# Substitutions in a nanobody designed against malonate decarboxylase acyl carrier protein

The target is malonate decarboxylase acyl carrier protein from Bacillaceae.

Target sequence: MEKISYTFPATKQIEHFAHVGVVGSGDLEVIIKPTNHSKTNITIRTGIRGYKTIWESVIHRFFQEHDISAEVKINDFGATPGVVKLRLEQALEVCCHDKYNKN

Starting nanobody, numbered sequentially: QVQLQESGGGSVQAGGSLKLSCAASGRLGSNSLFGWFRQAPGQDREFVATILASGIANYADSVKGRFTISRDNAKNTGYLQMNSLKPEDTAVYYCAAVRNAYTDDGPGDVYWGQGTQVTVSS

Folding the sequences together gives this model.
Amino acid sequence: MEKISYTFPATKQIEHFAHVGVVGSGDLEVIIKPTNHSKTNITIRTGIRGYKTIWESVIHRFFQEHDISAEVKINDFGATPGVVKLRLEQALEVCCHDKYNKN
Amino acid sequence: QVQLQESGGGSVQAGGSLKLSCAASGRLGSNSLFGWFRQAPGQDREFVATILASGIANYADSVKGRFTISRDNAKNTGYLQMNSLKPEDTAVYYCAAVRNAYTDDGPGDVYWGQGTQVTVSS
Repeated sequence: MEKISYTFPATKQIEHFAHVGVVGSGDLEVIIKPTNHSKTNITIRTGIRGYKTIWESVIHRFFQEHDISAEVKINDFGATPGVVKLRLEQALEVCCHDKYNKN
Repeated sequence: QVQLQESGGGSVQAGGSLKLSCAASGRLGSNSLFGWFRQAPGQDREFVATILASGIANYADSVKGRFTISRDNAKNTGYLQMNSLKPEDTAVYYCAAVRNAYTDDGPGDVYWGQGTQVTVSS
């Protein structure tokens, strides 16, 4: 599996741990842990090589809109970009108590 | 250790322009990110724009089309060009930078500036 890590500045505190997604082909698991470090650290483990540019684009766009202080772990089992976005949105709804606002 | 110093803030009339600068005192490296955030009185600090070392930039919806983020790696400096300024853009603007923003070896380091005031009069 390939490992990729990203770090972004963050200004929002969150209170709850989140764990969403399934282990299975075409899906991903997302884990979000609150931190007090004023940064978002995202670690991705993926079974698909050569998708680094796609991950960079998706992750940068998502977490600039949702700049939470957290450690995020993503285990990818071949998810499409649409499934990635869906699972990240589900994880935010669990962790963030933000009245379930849509993007 | 990296220290960030913002400059270029000030007062302008609505419709005017300002260019902010953020000078970093230490090396950020090729895997770095610059960002701008702002805080208006009585509001939480909010995202404005970021730029990756790859050149990919992202903007808050409220500033798209009016603001442009850029960077000069030789000068270790990030910039925010702000055009068509509105009274609601009034805030303290904070630079952020990340060293090792993209790595296979753990989390990067985030640094914040002390802020520069931007005031837009109607």

All structures and binding effects described here are inferred by computation, not observed in experiments.

## Step 1: S to Y at position 54, T to H at 103, P to F at 107

These substitutions are predicted to be neutral. In CDR2, Y54 retains serine's hydrogen bond to target E56. In CDR3, H103 keeps the backbone pairing with target S5, while the larger F107 extends its packing from target N41 to S5 and I42. The extra contact brings no evident gain, and the starting design remains the baseline.

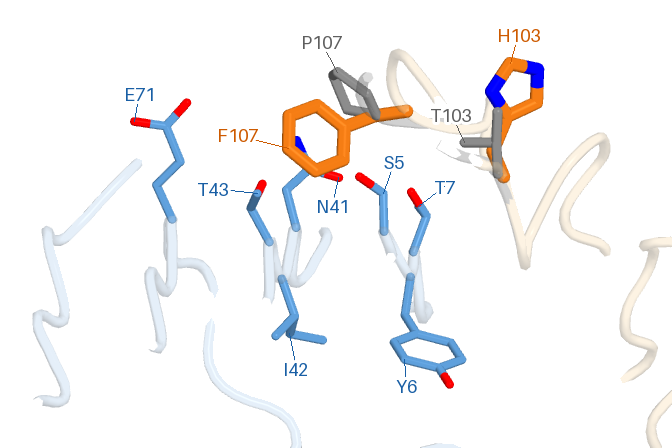
P to F at 107 and T to H at 103 near target S5 and N41, with old side chains gray, new ones orange and target residues blue. Throughout, dashed lines are the polar contacts of just the one model drawn; only those that persist from model to model count as bonds in the text.

## Step 2: Y to I at position 102, D to E at 105

Computed binding goes up, and both CDR3 substitutions enter the baseline. Where tyrosine packs against target Y6, I102 touches both Y6 and E56. Position 105 makes no lasting contact before or after, so the fit of the compact, branched isoleucine is the likelier cause, though it is not tested alone.

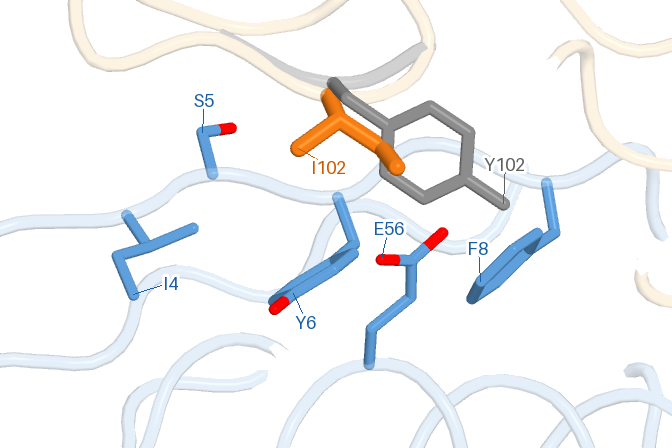
Y to I at 102, beside target Y6 and E56.

## Step 3: G to Y at position 106, G to S at 108

This CDR3 variant ranks worse and is dropped. Y106 loses glycine's backbone hydrogen bond to target S5, while S108 keeps its backbone bonds to target T7 and K39 and adds packing against T7. Binder E105 now bonds to S5, and binder D109 forms a salt bridge with K39. Removing two flexible glycines may strain the loop enough to outweigh these gains.

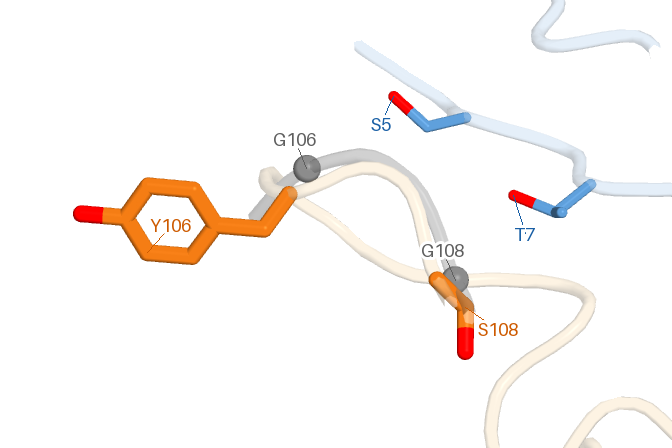
G to S at 108 and G to Y at 106, with target S5 and T7.

## Step 4: S to T at position 54, N to G at 100, G to Y at 106

Computed binding holds level, so the baseline stays. Positions 54 and 100 only graze target E56 and T7, respectively, before and after. Y106 again gives up the bond to target S5, showing that this loss can be tolerated. A new backbone bond from framework R45 to target K12 may compensate, although binder K64 approaches the like-charged target R61.

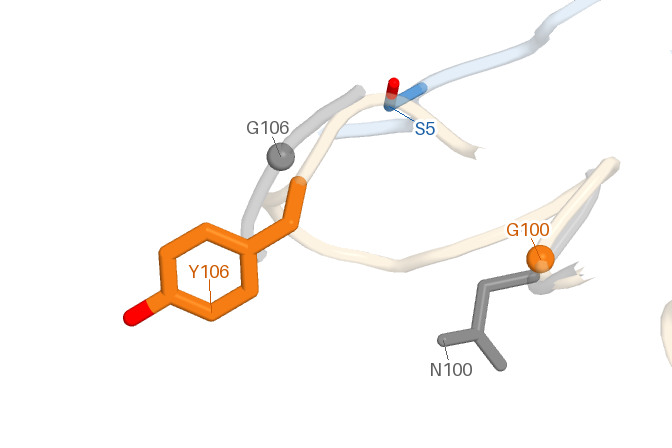
G to Y at 106 and N to G at 100, with target S5.

## Step 5: L to A at position 33, V to E at 98, G to R at 108

The combination is predicted to be strongly deleterious and is rejected. No reliable complex is obtained. In the baseline, L33 of CDR1 and V98 of CDR3 cover target F8 and P9. Shrinking one and charging the other plausibly spoils this hydrophobic patch, and arginine may crowd position 108, whose backbone bonds to target T7 and K39.

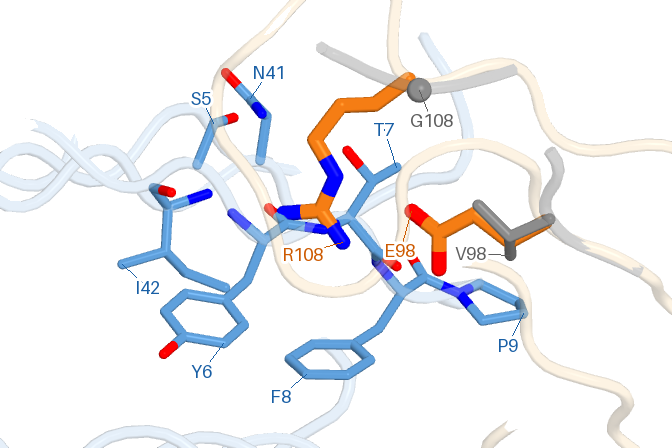
G to R at 108 and V to E at 98, overlaid on the baseline pose near target T7, F8 and P9.

## Step 6: V to T at position 98, A to R at 101

This pair is predicted to impair binding and is not kept. Threonine resembles valine in shape but is more polar, and T98 retains target T7 while losing the nonpolar F8 and P9. Further along CDR3, R101 loses alanine's backbone pairing with T7. Either loss could explain the decline.

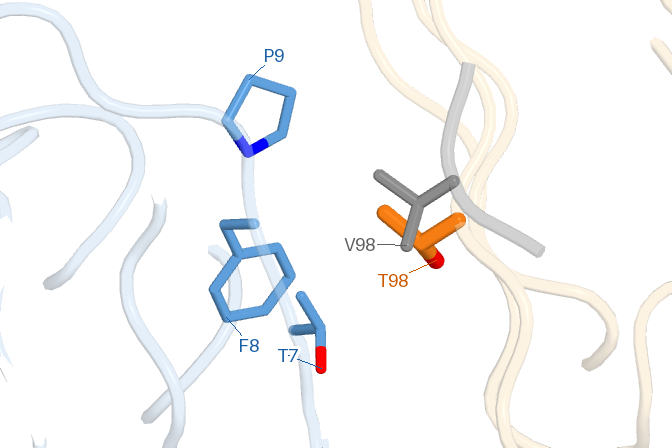
V to T at 98, beside target T7, F8 and P9.

## Step 7: T to Q at position 103, V to L at 110

These CDR3 changes are predicted to be harmless, but are not adopted. Q103 preserves the backbone bond to target S5, and L110 rests against target P9 and K39 as valine does. A new salt bridge between binder E105 and target K3 yields no apparent advantage.

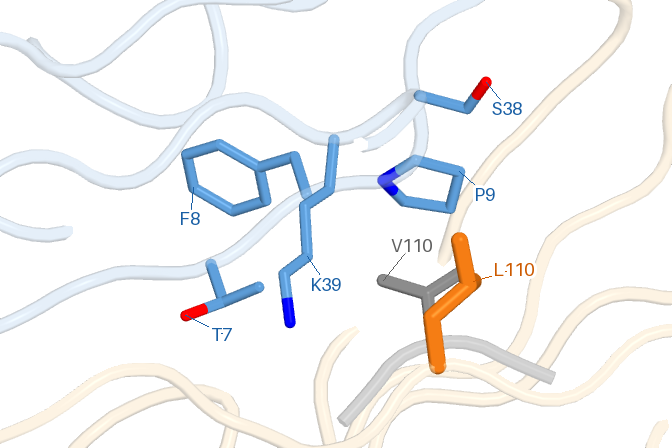
V to L at 110, beside target P9 and K39.

## Step 8: A to N at position 101, T to M at 103

Computed binding goes down, leaving the baseline unchanged. Both positions keep their backbone pairing, with target T7 and S5 respectively, and N101 even adds a hydrogen bond to the T7 backbone. The contacts do not explain the result.

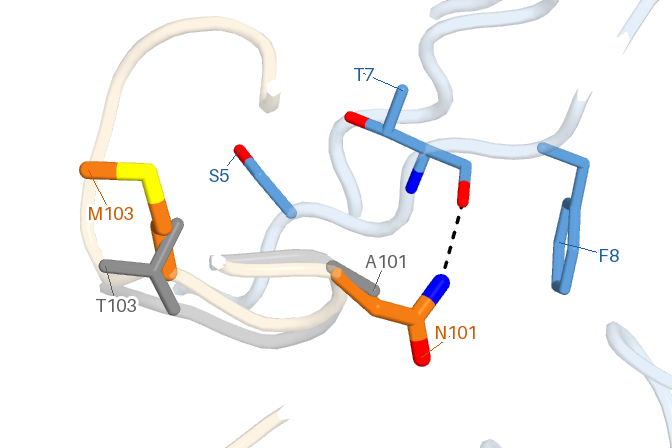
A to N at 101 and T to M at 103, with target S5 and T7.

## Step 9: I to V at position 56, A to K at 101, G to S at 108

The variant ranks far worse and is discarded. K101 loses the pairing with target T7, and S108 bonds to T7 but no longer to target K39. In CDR2, position 56 remains marginal, but T50 and N58 lose their hydrogen bonds to target H60, and L52 leaves target E56. Such widespread losses suggest that the whole binder shifts.

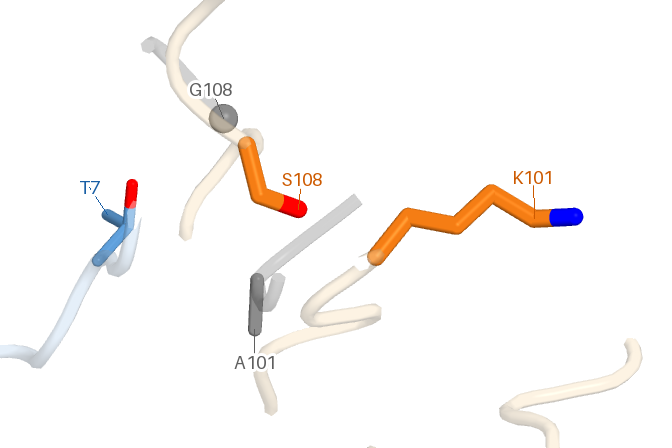
G to S at 108 and A to K at 101, with target T7.

## Step 10: T to S at position 103, D to E at 104

The predicted effect is neutral, and the baseline stands. S103 maintains the bond to target S5, as expected of a contact between backbones. Whereas D104 merely brushes target K3, the longer E104 forms a salt bridge with target K52, and binder I102 gains contact with target I4. Surface salt bridges often contribute little because water competes for the charges, which may apply here.

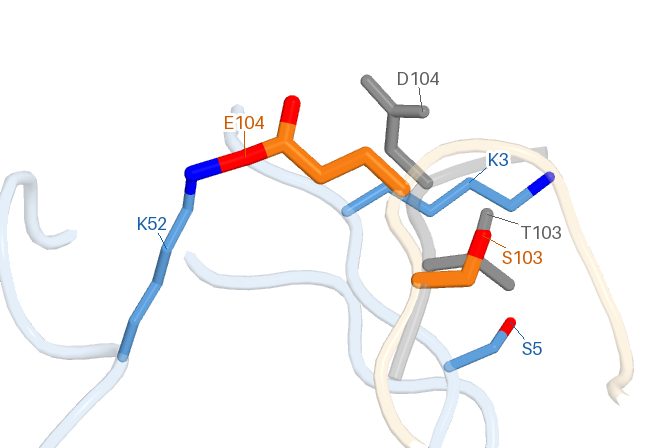
T to S at 103 and D to E at 104, with target K3, S5 and K52.

## Step 11: N to S at position 58, I to H at 102

Together these are predicted to be harmful, and neither is retained. The shorter S58 in CDR2 still touches target Q64 but loses both packing and a hydrogen bond with target H60. H102 keeps target Y6 but loses E56. Reduced contact with the target's helical surface is a plausible cause.

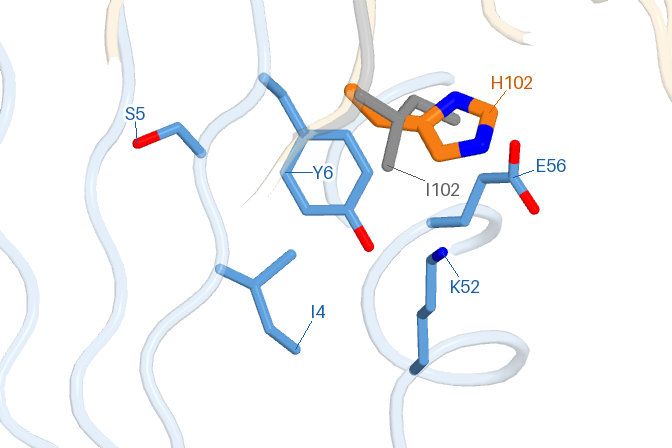
I to H at 102, near target Y6 and E56.

## Step 12: L to H at position 52, I to P at 102, D to S at 104

Computed binding falls sharply, and the variant is set aside without a dependable model of its complex. In the baseline, L52 lies against target E56 and H60, I102 lies against target Y6 and E56, and D104 is peripheral. Polar histidine may disturb that packing, while proline could distort the CDR3 backbone between the paired positions 101 and 103.

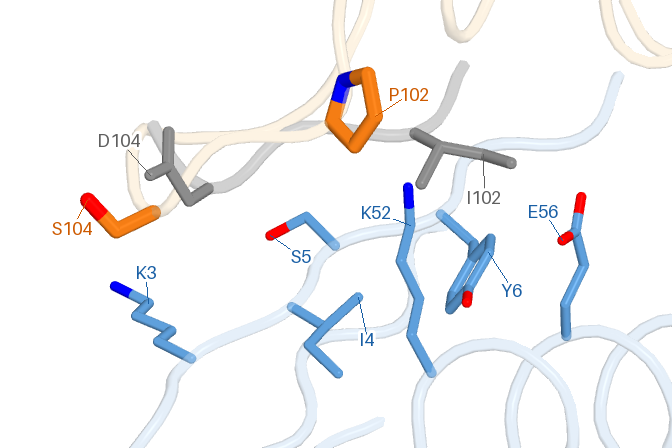
I to P at 102 and D to S at 104, with target K3, Y6 and E56.

## Step 13: N to V at position 58, N to D at 100

This pair is predicted to improve binding and joins the baseline. V58 gives up asparagine's hydrogen bond to target H60 but packs across H60, Q64 and now R61. D100 loses a faint contact with target T7, and binder T50 loses a bond to Q64. Broader nonpolar packing at 58 may outweigh the lost hydrogen bonds, although the two substitutions are not separated.

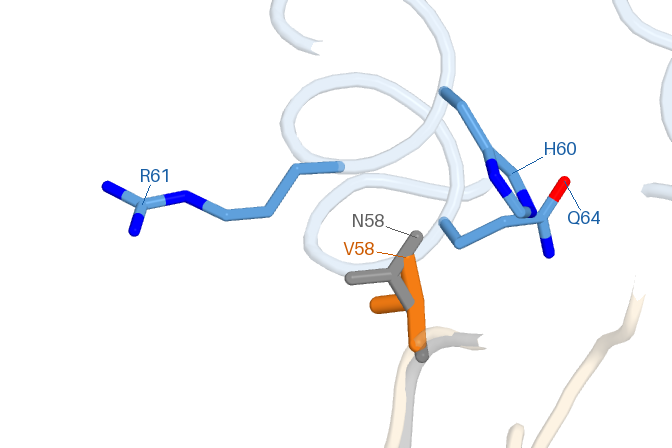
N to V at 58, beside target H60, R61 and Q64.

## Step 14: F to M at position 34, I to G at 56, G to T at 108

The variant ranks better and becomes the baseline. T108 keeps the backbone bonds to target T7 and K39, and its hydroxyl adds another to T7. Position 34 in CDR1 stays out of steady contact, and G56 only skims target H60. Binder T50 regains its bond to target Q64, and binder P107 reaches K39. The added hydroxyl may help, but so may indirect effects from 34 and 56.

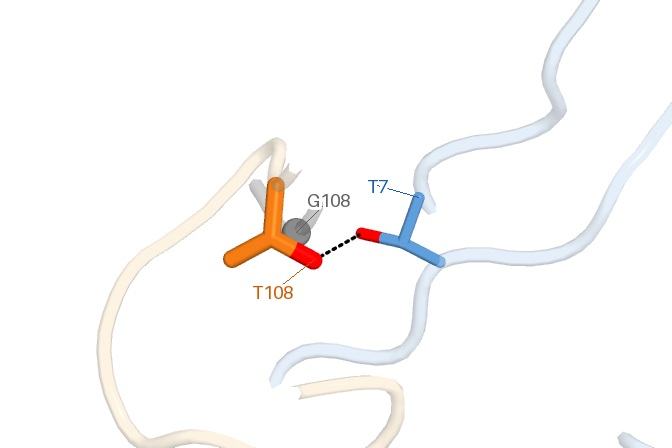
G to T at 108, beside target T7.

## Step 15: A to I at position 101, I to F at 102, T to S at 103

These substitutions are predicted to be deleterious and are dropped. Backbone pairing survives at 101 and 103, and I101 adds packing against target Y6, F8 and E56. However, F102 trades Y6 and E56 for target I4 and K52, binder S54 loses its bond to E56, and binder V98 loses target T7. The added bulk seems to displace existing contacts.

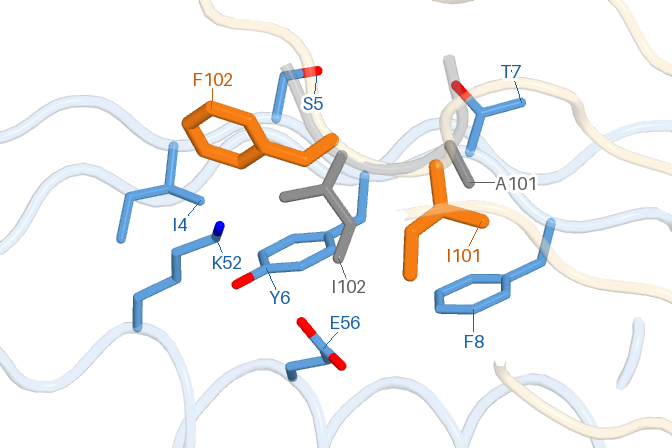
A to I at 101 and I to F at 102, with target I4, Y6, F8, K52 and E56.

## Step 16: L to I at position 33, V to L at 110

Computed binding goes down steeply, so the baseline is retained. I33 keeps target F8 but loses P9, while L110 keeps P9 but loses target K39. Binder G106 and P107 also lose contacts with target S5 and K39, respectively. Because L110 is tolerated in step 7, albeit in another background, suspicion falls on the altered branching at 33.

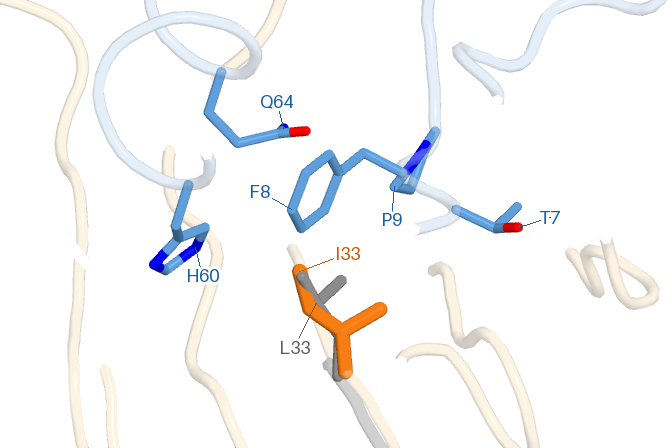
L to I at 33, near target F8 and P9.

## Step 17: L to K at position 33, T to I at 50

This pair is predicted to be very harmful and is rejected, with no credible binding arrangement emerging. Lysine would bring charge to leucine's nonpolar site against target F8 and P9. Isoleucine lacks the hydroxyl with which T50 bonds to target H60 and Q64. Either mismatch could be responsible.

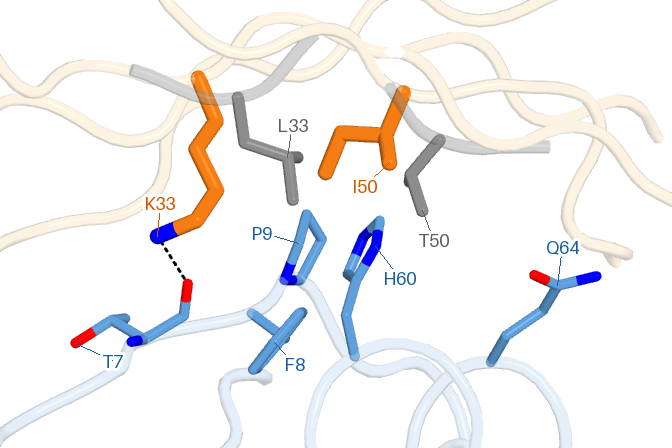
L to K at 33 and T to I at 50, with target F8, P9, H60 and Q64.

## Step 18: T to N at position 50, G to Q at 56

This CDR2 variant ranks worse and is not adopted. N50 reproduces threonine's bonds to target H60 and Q64, and Q56 gains one to H60. Elsewhere, binder S54 loses its bond to target E56, the bond to target S5 passes from binder G106 to E105, and binder K64 moves away from target R61. These mixed changes offer no clear explanation.

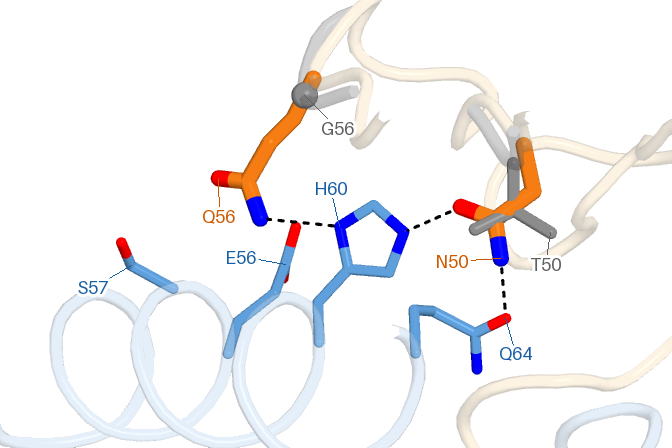
T to N at 50 and G to Q at 56, with target E56, H60 and Q64.

## The final design and what the target favors

The best design comes from step 14. It ranks far better than the start, and its interface is predicted with confidence. It carries F to M at position 34, I to G at 56, N to V at 58, N to D at 100, Y to I at 102, D to E at 105 and G to T at 108.

Final sequence: QVQLQESGGGSVQAGGSLKLSCAASGRLGSNSLMGWFRQAPGQDREFVATILASGGAVYADSVKGRFTISRDNAKNTGYLQMNSLKPEDTAVYYCAAVRDAITDEGPTDVYWGQGTQVTVSS

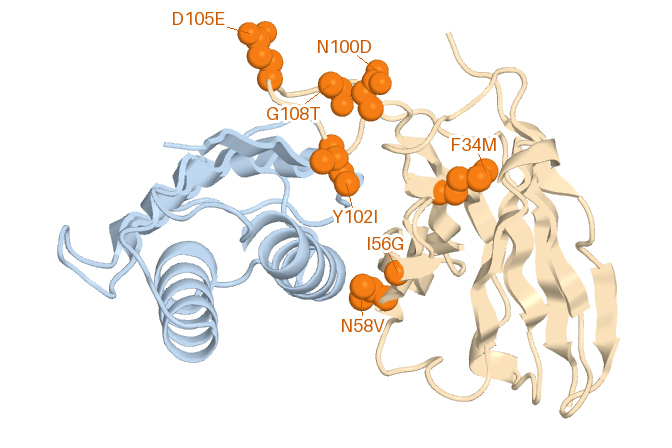
The final complex, with the target pale blue, the binder pale orange and side chains that differ from the start as orange spheres.

The predictions favor a closely fitted hydrophobic surface around target F8 and P9, supplied by binder L33, F37, A96, V98, V110 and W112. Along the target strand at S5 and T7, they favor backbone bonds from CDR3, with a small alanine at 101, isoleucine at 102 and threonine at 108. Position 103 accepts several polar side chains. Against the target's helical residues E56, H60, R61 and Q64, the preferred binder combines hydrogen bonds from T50 and S54 with nonpolar packing from L52 and V58.

The predictions disfavor replacing L33, making 98 polar or enlarging 101, although each of these lessons comes from combined substitutions. An extra salt bridge or a bulkier side chain is not in itself a sign of better computed binding.